The binder covers a largely hydrophobic patch on a DUF3211 domain-containing protein from an unclassified Sulfolobus. Aromatic side chains from a loop and the adjoining helix form the middle of this surface, with a second loop on one side and an arginine on the other. All structures and outcomes here are computed, and none has been checked by experiment.

Target sequence: MELEKEIKVNHEITSLFKILSDPCFIIPKIFPSIKHIECKGDEFKGNGNLSILGEYDFRGRVYVGDSRIKYIYNTTKGNGTLEIEKVNVGIIKLKLEHDNGLSSYFIRFLFSSNLRKMEKELDEEIRIERIRRKI

Starting design, a 75-residue minibinder: MPGETFDERSNRALARVVDEGMPEEDAREAWGLLSRGEREAILDVIEDDPDMVGELVRLLRRILRASREARRRRR

Here is the predicted structure of the unmutated complex.
Amino acid sequence: MELEKEIKVNHEITSLFKILSDPCFIIPKIFPSIKHIECKGDEFKGNGNLSILGEYDFRGRVYVGDSRIKYIYNTTKGNGTLEIEKVNVGIIKLKLEHDNGLSSYFIRFLFSSNLRKMEKELDEEIRIERIRRKI
Amino acid sequence: MPGETFDERSNRALARVVDEGMPEEDAREAWGLLSRGEREAILDVIEDDPDMVGELVRLLRRILRASREARRRRR
Repeated sequence: MELEKEIKVNHEITSLFKILSDPCFIIPKIFPSIKHIECKGDEFKGNGNLSILGEYDFRGRVYVGDSRIKYIYNTTKGNGTLEIEKVNVGIIKLKLEHDNGLSSYFIRFLFSSNLRKMEKELDEEIRIERIRRKI
Repeated sequence: MPGETFDERSNRALARVVDEGMPEEDAREAWGLLSRGEREAILDVIEDDPDMVGELVRLLRRILRASREARRRRR
């Protein structure tokens, strides 16, 4: 399964990439029904719960480049990547690839819902986070 | 829709599922197996993109089949 979304974010690039490369900021906005997340350096892990699929565990790592950030993760309900790329002034592109056989329709709805929320809310959420971090 | 309840939103989405050919009793059974948060996420997507109703039908049919198979195996 592959989902893409371009999102308007109007922020200074260094501050933007610091926040977008923080798994404890990004992952809870993408993964549904998270109960717990821990972040240590470029690694993250945690768990969540889905009604018909039950509990799931996840772990992953983030890789940061000059114009691209890549999350690579594994879960008990599928594995995947999230890429975040600066594609223009004030525009990022999120590309989510998730390999999950039986549950693809369910996961597609949940990821799609979260990406739609991010399209509407991410710019403001980053503004607030920059204030909190004083960056 | 200002003032629309969650149940009214659900009924409208399920009516579209039924219009696509899924029996109403089956659609309601499968819908009830989802959490409220999961149902809300689906409603948000369907209301924003009605072309996704076909995907919802496929999802509900899979949920129902899996649930009924699980019940048969527990005897």

The binder lays its third and fourth helices over target Tyr105, Phe106 and Phe109, while the loop before helix 3 meets target Ser51 and Ile52. Each step makes one substitution in the running best, which is initially the starting design.

## Step 1: Arg62Ile

Arg62Ile is predicted to be harmless, scoring level with the start. In helix 4, the arginine hydrogen-bonds to the backbone of target Leu102; isoleucine cannot do this and rests against target Tyr105 instead. The exchange appears to be an even one, and Arg62 stays.

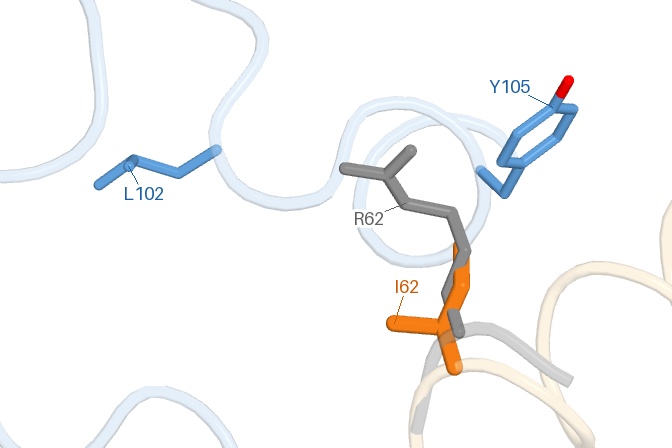
Arg62Ile near target Leu102 and Tyr105, with the old side chain in gray, the new one in orange and target residues in blue. Throughout, dashed lines are the polar contacts of just the one model drawn; the text follows the consensus of the predictions, so the two can differ.

## Step 2: Leu59Tyr

With Leu59Tyr, predicted binding is weaker. The helix 4 leucine lies against target Phe106 and Phe109, whereas tyrosine meets Tyr105 and Phe106, and the binder shifts. New contacts form, including a salt bridge from binder Asp51 to target Arg116, but binder Leu34 loses its packing and Glu38 its hydrogen bond to the target's Ser51 backbone. The ring is probably too bulky for the original fit.

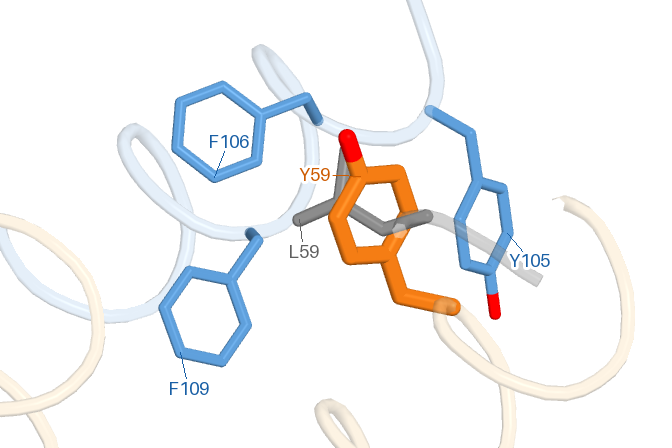
Leu59Tyr with target Tyr105, Phe106 and Phe109.

## Step 3: Ser35Trp

Ser35Trp scores far above the running best. Serine, in the loop before helix 3, makes a backbone hydrogen bond to target Ser51. Tryptophan gives that up and spreads across target Asn49, Leu50 and Ser51. Its broad ring likely buries surface that a serine leaves exposed. Trp35 is carried forward.

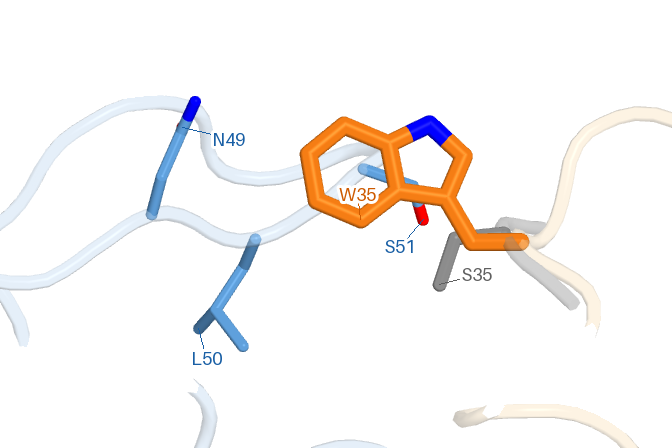
Ser35Trp beside target Asn49, Leu50 and Ser51.

## Step 4: Ile42Leu

Ile42Leu is predicted to be harmful. Both side chains reach from helix 3 to target Phe109, but with leucine, binder Glu38 loses touch with target Leu110. The two residues are isomers, so the cost presumably comes from shape: moving the branch point may disturb a snug fit. Ile42 remains.

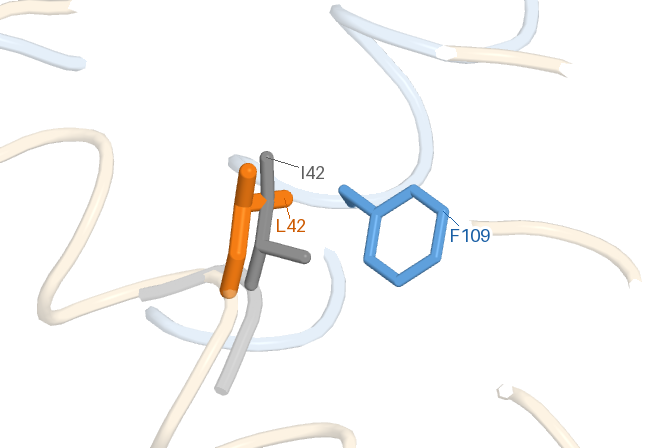
Ile42Leu against target Phe109.

## Step 5: Leu59Ile

Leu59Ile scores below the running best. Leucine now touches target Tyr105, Phe106 and Phe109, and so does isoleucine, though binder Arg62 comes away from Tyr105. Branching next to the backbone may sit less comfortably in this helix, but the contacts offer only a partial explanation. Leucine is kept.

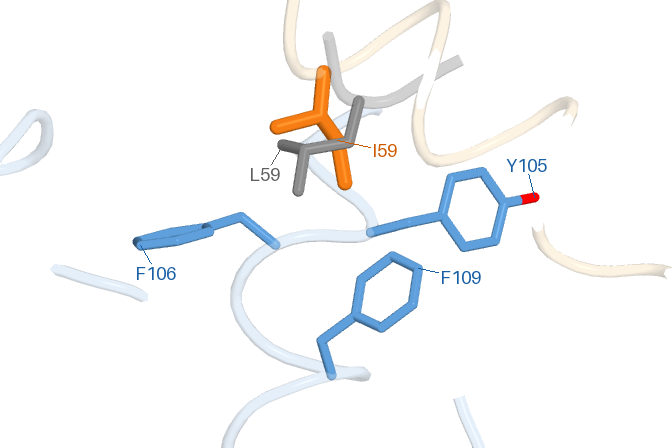
Leu59Ile among target Tyr105, Phe106 and Phe109.

## Step 6: Ile42Tyr

Predicted binding is far weaker with Ile42Tyr. Isoleucine sits against target Phe109, while the variant yields no reliable bound arrangement from which to read contacts. Together with the leucine result, this suggests a closely fitted space with little room for a different shape, let alone a ring. Isoleucine stays.

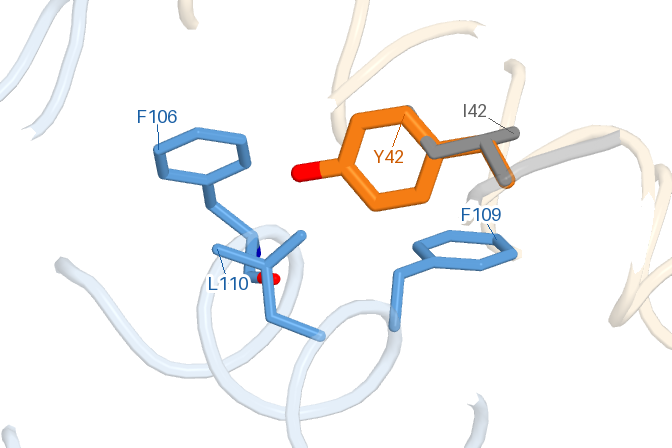
Ile42Tyr, with the variant laid onto the earlier design's pose, near target Phe106, Phe109 and Leu110.

## Step 7: Glu38Val

Glu38Val is predicted to be very harmful. From helix 3, glutamate hydrogen-bonds to both the backbone and side chain of target Ser51, and also leans on Phe106 and Leu110. Valine keeps only the Phe106 contact. The binder moves, pulling its Leu34 off target Ile52 and Phe106, and its Trp35 off Asn49. Glu38 seems to anchor this end of the interface and is retained.

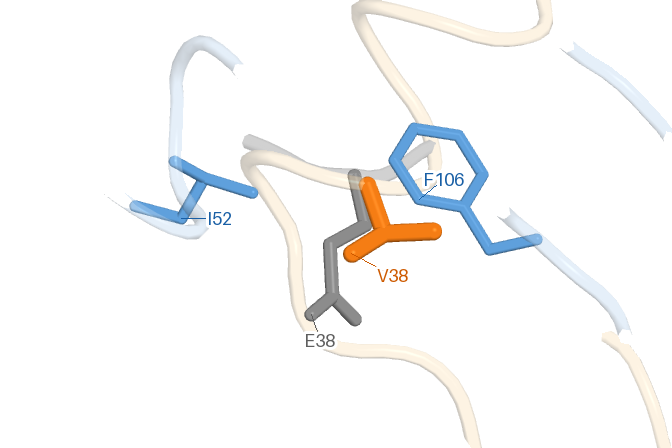
Glu38Val near target Ile52 and Phe106, with the old binder laid onto the new pose.

## Step 8: Leu56Ile

Leu56Ile falls far below the running best. The helix 4 leucine contacts target Phe109; with isoleucine, the complex cannot be modelled with confidence. No new contacts are available to explain so large a drop, although a beta-branched side chain could upset the helix or its packing. The design keeps Leu56.

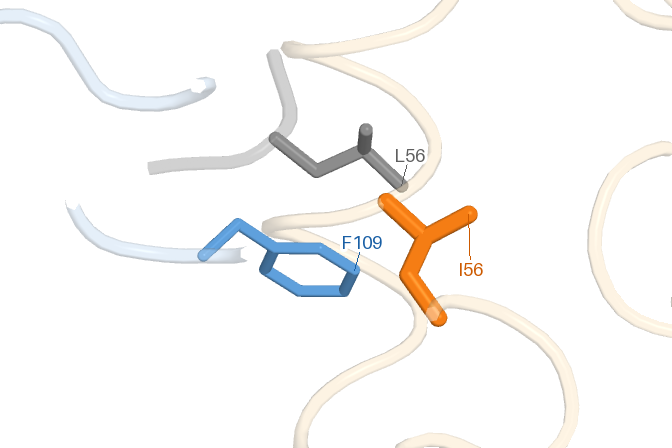
Leu56Ile next to target Phe109.

## Step 9: Glu38Ser

Glu38Ser makes predicted binding much weaker. Serine touches target Ile52 but makes none of glutamate's hydrogen bonds to Ser51. The binder shifts again, with the same Leu34 and Trp35 losses, and new salt bridges from binder Asp49 to target Arg116 and Lys120 do not compensate. Polarity alone seems insufficient: this position probably needs glutamate's reach and carboxylate.

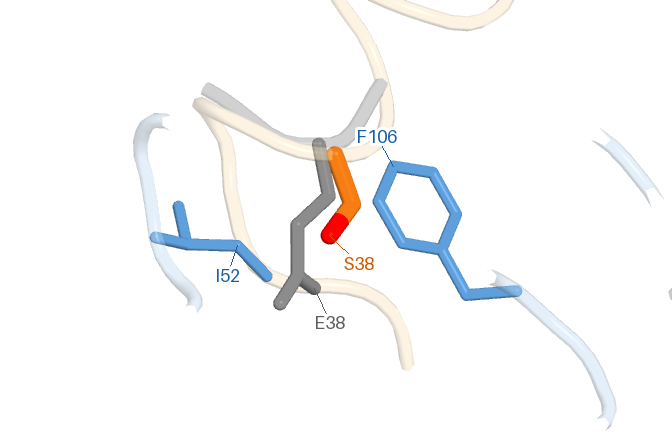
Glu38Ser near target Ile52 and Phe106, with the old binder laid onto the new pose.

## Step 10: Leu59Asp

With Leu59Asp, predicted binding is stronger. Aspartate gives up leucine's contact with target Phe109, stays against Tyr105 and Phe106, and adds a hydrogen bond to the Phe106 backbone. Binder Ile42, Leu56 and Leu60 now close around Phe106, while binder Leu34, Glu38 and Glu55 lose contact with target Ile52, Phe106 and Tyr105, respectively.

A carboxylate can pair with an exposed backbone NH even among aromatic rings, and a short one may leave room for its neighbors to pack. Asp59 joins Trp35 in the running best.

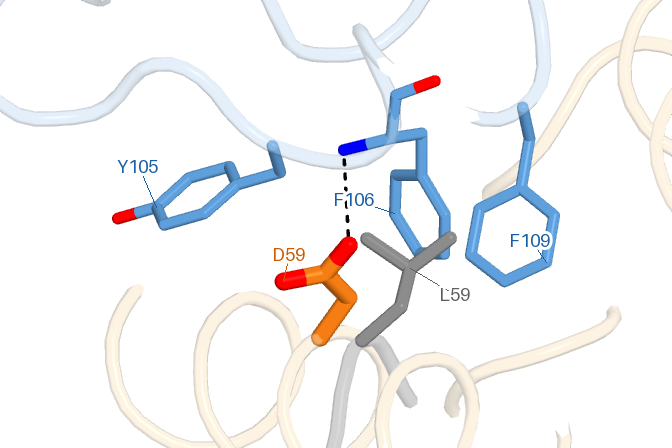
Leu59Asp with target Tyr105, Phe106 and Phe109.

## Step 11: Ala66Leu

Ala66Leu leaves predicted binding essentially unchanged. Alanine, farther along helix 4, has no consistent contact with the target, whereas leucine reaches target Tyr105. Extra packing at the rim evidently adds little, and the substitution is not adopted.

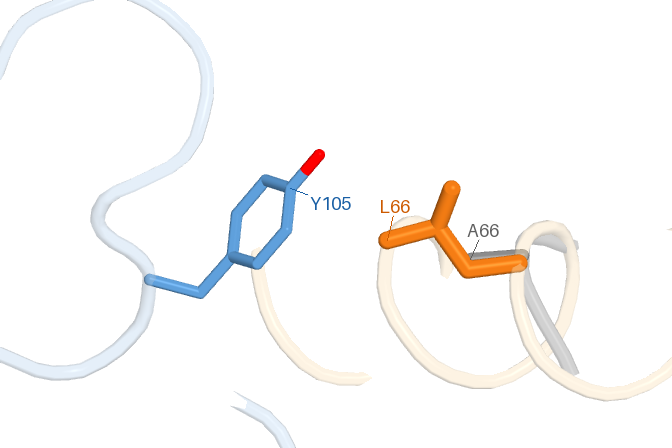
Ala66Leu beside target Tyr105.

## Step 12: Leu60Met

Leu60Met is predicted to be harmless but brings no gain. Either side chain extends from helix 4 to target Phe106, suggesting that a flexible hydrophobic chain can do leucine's job here. Leu60 is retained.

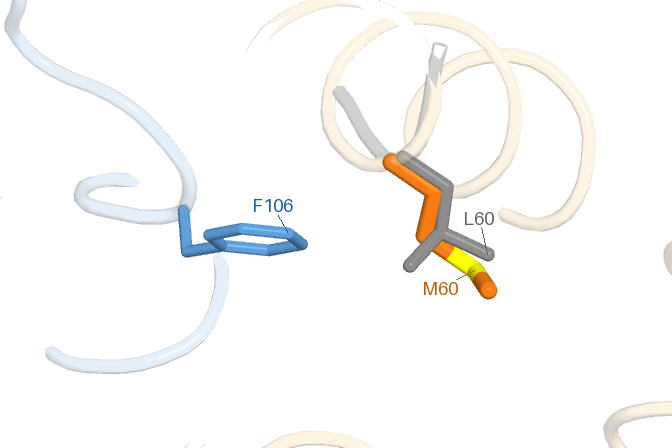
Leu60Met against target Phe106.

## Step 13: Ala66Phe

Ala66Phe scores about level with the running best. The ring reaches target Ile52, giving the position a contact that alanine lacks. As with leucine, there is no predicted benefit, perhaps because the site remains largely exposed to solvent. Alanine stays.

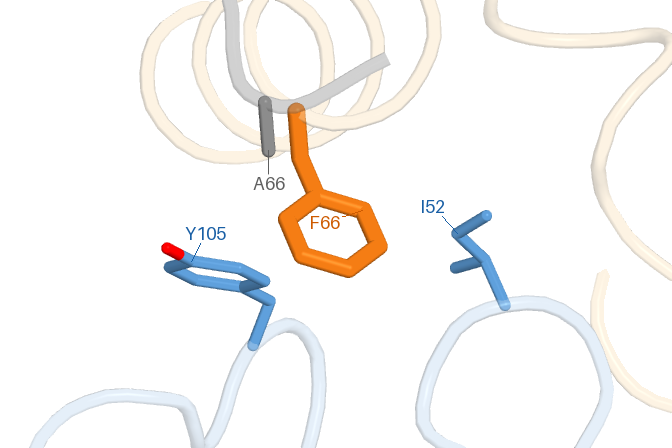
Ala66Phe near target Ile52 and Tyr105.

## Step 14: Leu56Met

Predicted binding holds steady with Leu56Met. Leucine now touches target Phe106 and Phe109, and methionine keeps only Phe109. Unlike isoleucine, tried before Asp59 was introduced, both are unbranched next to the backbone, which may be what this position requires. The running best keeps leucine.

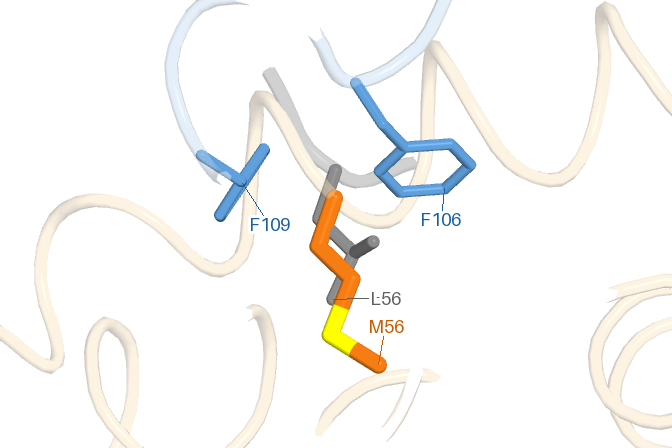
Leu56Met with target Phe106 and Phe109.

## Step 15: Asp59Met

Asp59Met is predicted to be harmful. Methionine regains target Phe109 but cannot hydrogen-bond to the Phe106 backbone. The surroundings revert to the pattern seen with leucine: binder Leu34, Glu38 and Glu55 recover their contacts, while Ile42, Leu56 and Leu60 leave target Phe106. This supports the idea that aspartate helps through both its bond and the packing it permits, and it stays.

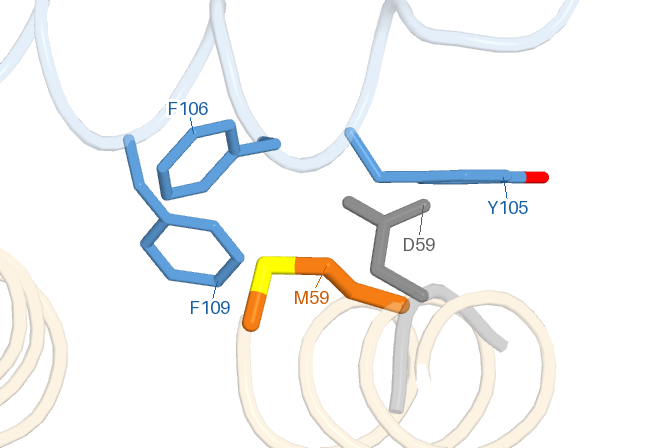
Asp59Met among target Tyr105, Phe106 and Phe109.

## Step 16: Ile46Leu

Ile46Leu scores much the same as the running best. The helix 3 isoleucine touches target Phe109, while leucine makes no lasting contact. That contact therefore seems dispensable, in contrast to the sensitive fit one turn away at binder position 42. Ile46 is left in place.

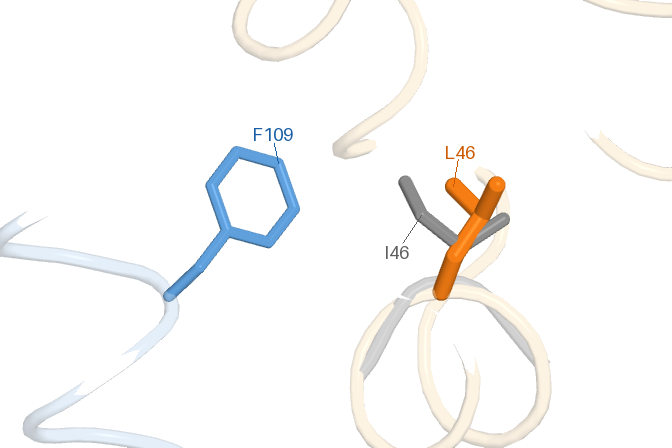
Ile46Leu near target Phe109.

## Step 17: Asp59Glu

For Asp59Glu, predicted binding is weaker. Glutamate preserves aspartate's packing on target Tyr105 and Phe106 and its bond to the Phe106 backbone, and adds hydrogen bonds to Ser104 and the Tyr105 backbone. These contacts do not explain the decline; the longer chain may need a strained conformation to make them. Asp59 is kept.

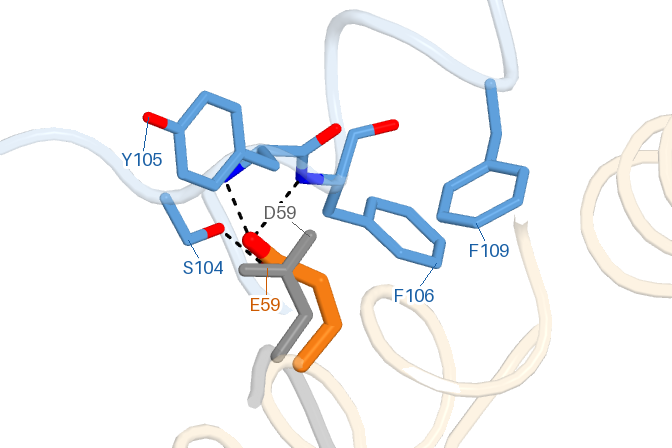
Asp59Glu with target Ser104, Tyr105, Phe106 and Phe109.

## What this target wants from a binder

The best design overall is Ser35Trp/Leu59Asp, which scores far above the start and has a confidently predicted interface.

Final sequence: MPGETFDERSNRALARVVDEGMPEEDAREAWGLLWRGEREAILDVIEDDPDMVGELVRDLRRILRASREARRRRR

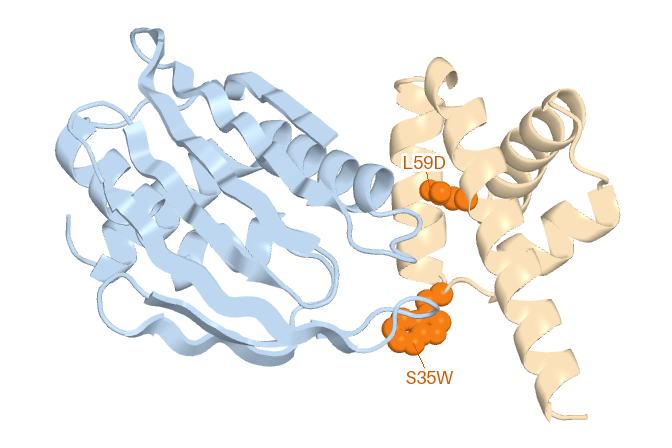
The whole final complex, with the target in pale blue, the binder in pale orange and the side chains that differ from the start as orange spheres.

Along the target's Asn49 to Ser51 stretch, the predictions favor a broad aromatic side chain at binder position 35 and a glutamate at 38 that reaches Ser51. Around target Phe106 and Phe109, they favor closely fitting aliphatic residues: isoleucine at binder position 42, and leucine or methionine at 56 and 60. At 59 they prefer a short carboxylate that hydrogen-bonds to the target backbone. Binder Val45 and Ile63 extend the packing and Asp48 forms a salt bridge with target Arg116, though their importance is untested.

The predictions argue against shortening binder Glu38, placing leucine or tyrosine at 42, putting isoleucine at 56, or using a hydrophobic or longer side chain at 59. Binder positions 46, 62 and 66 tolerate the substitutions tried without gain. On this surface, an added contact is no guarantee of stronger predicted binding, and the fit of each side chain appears to matter more.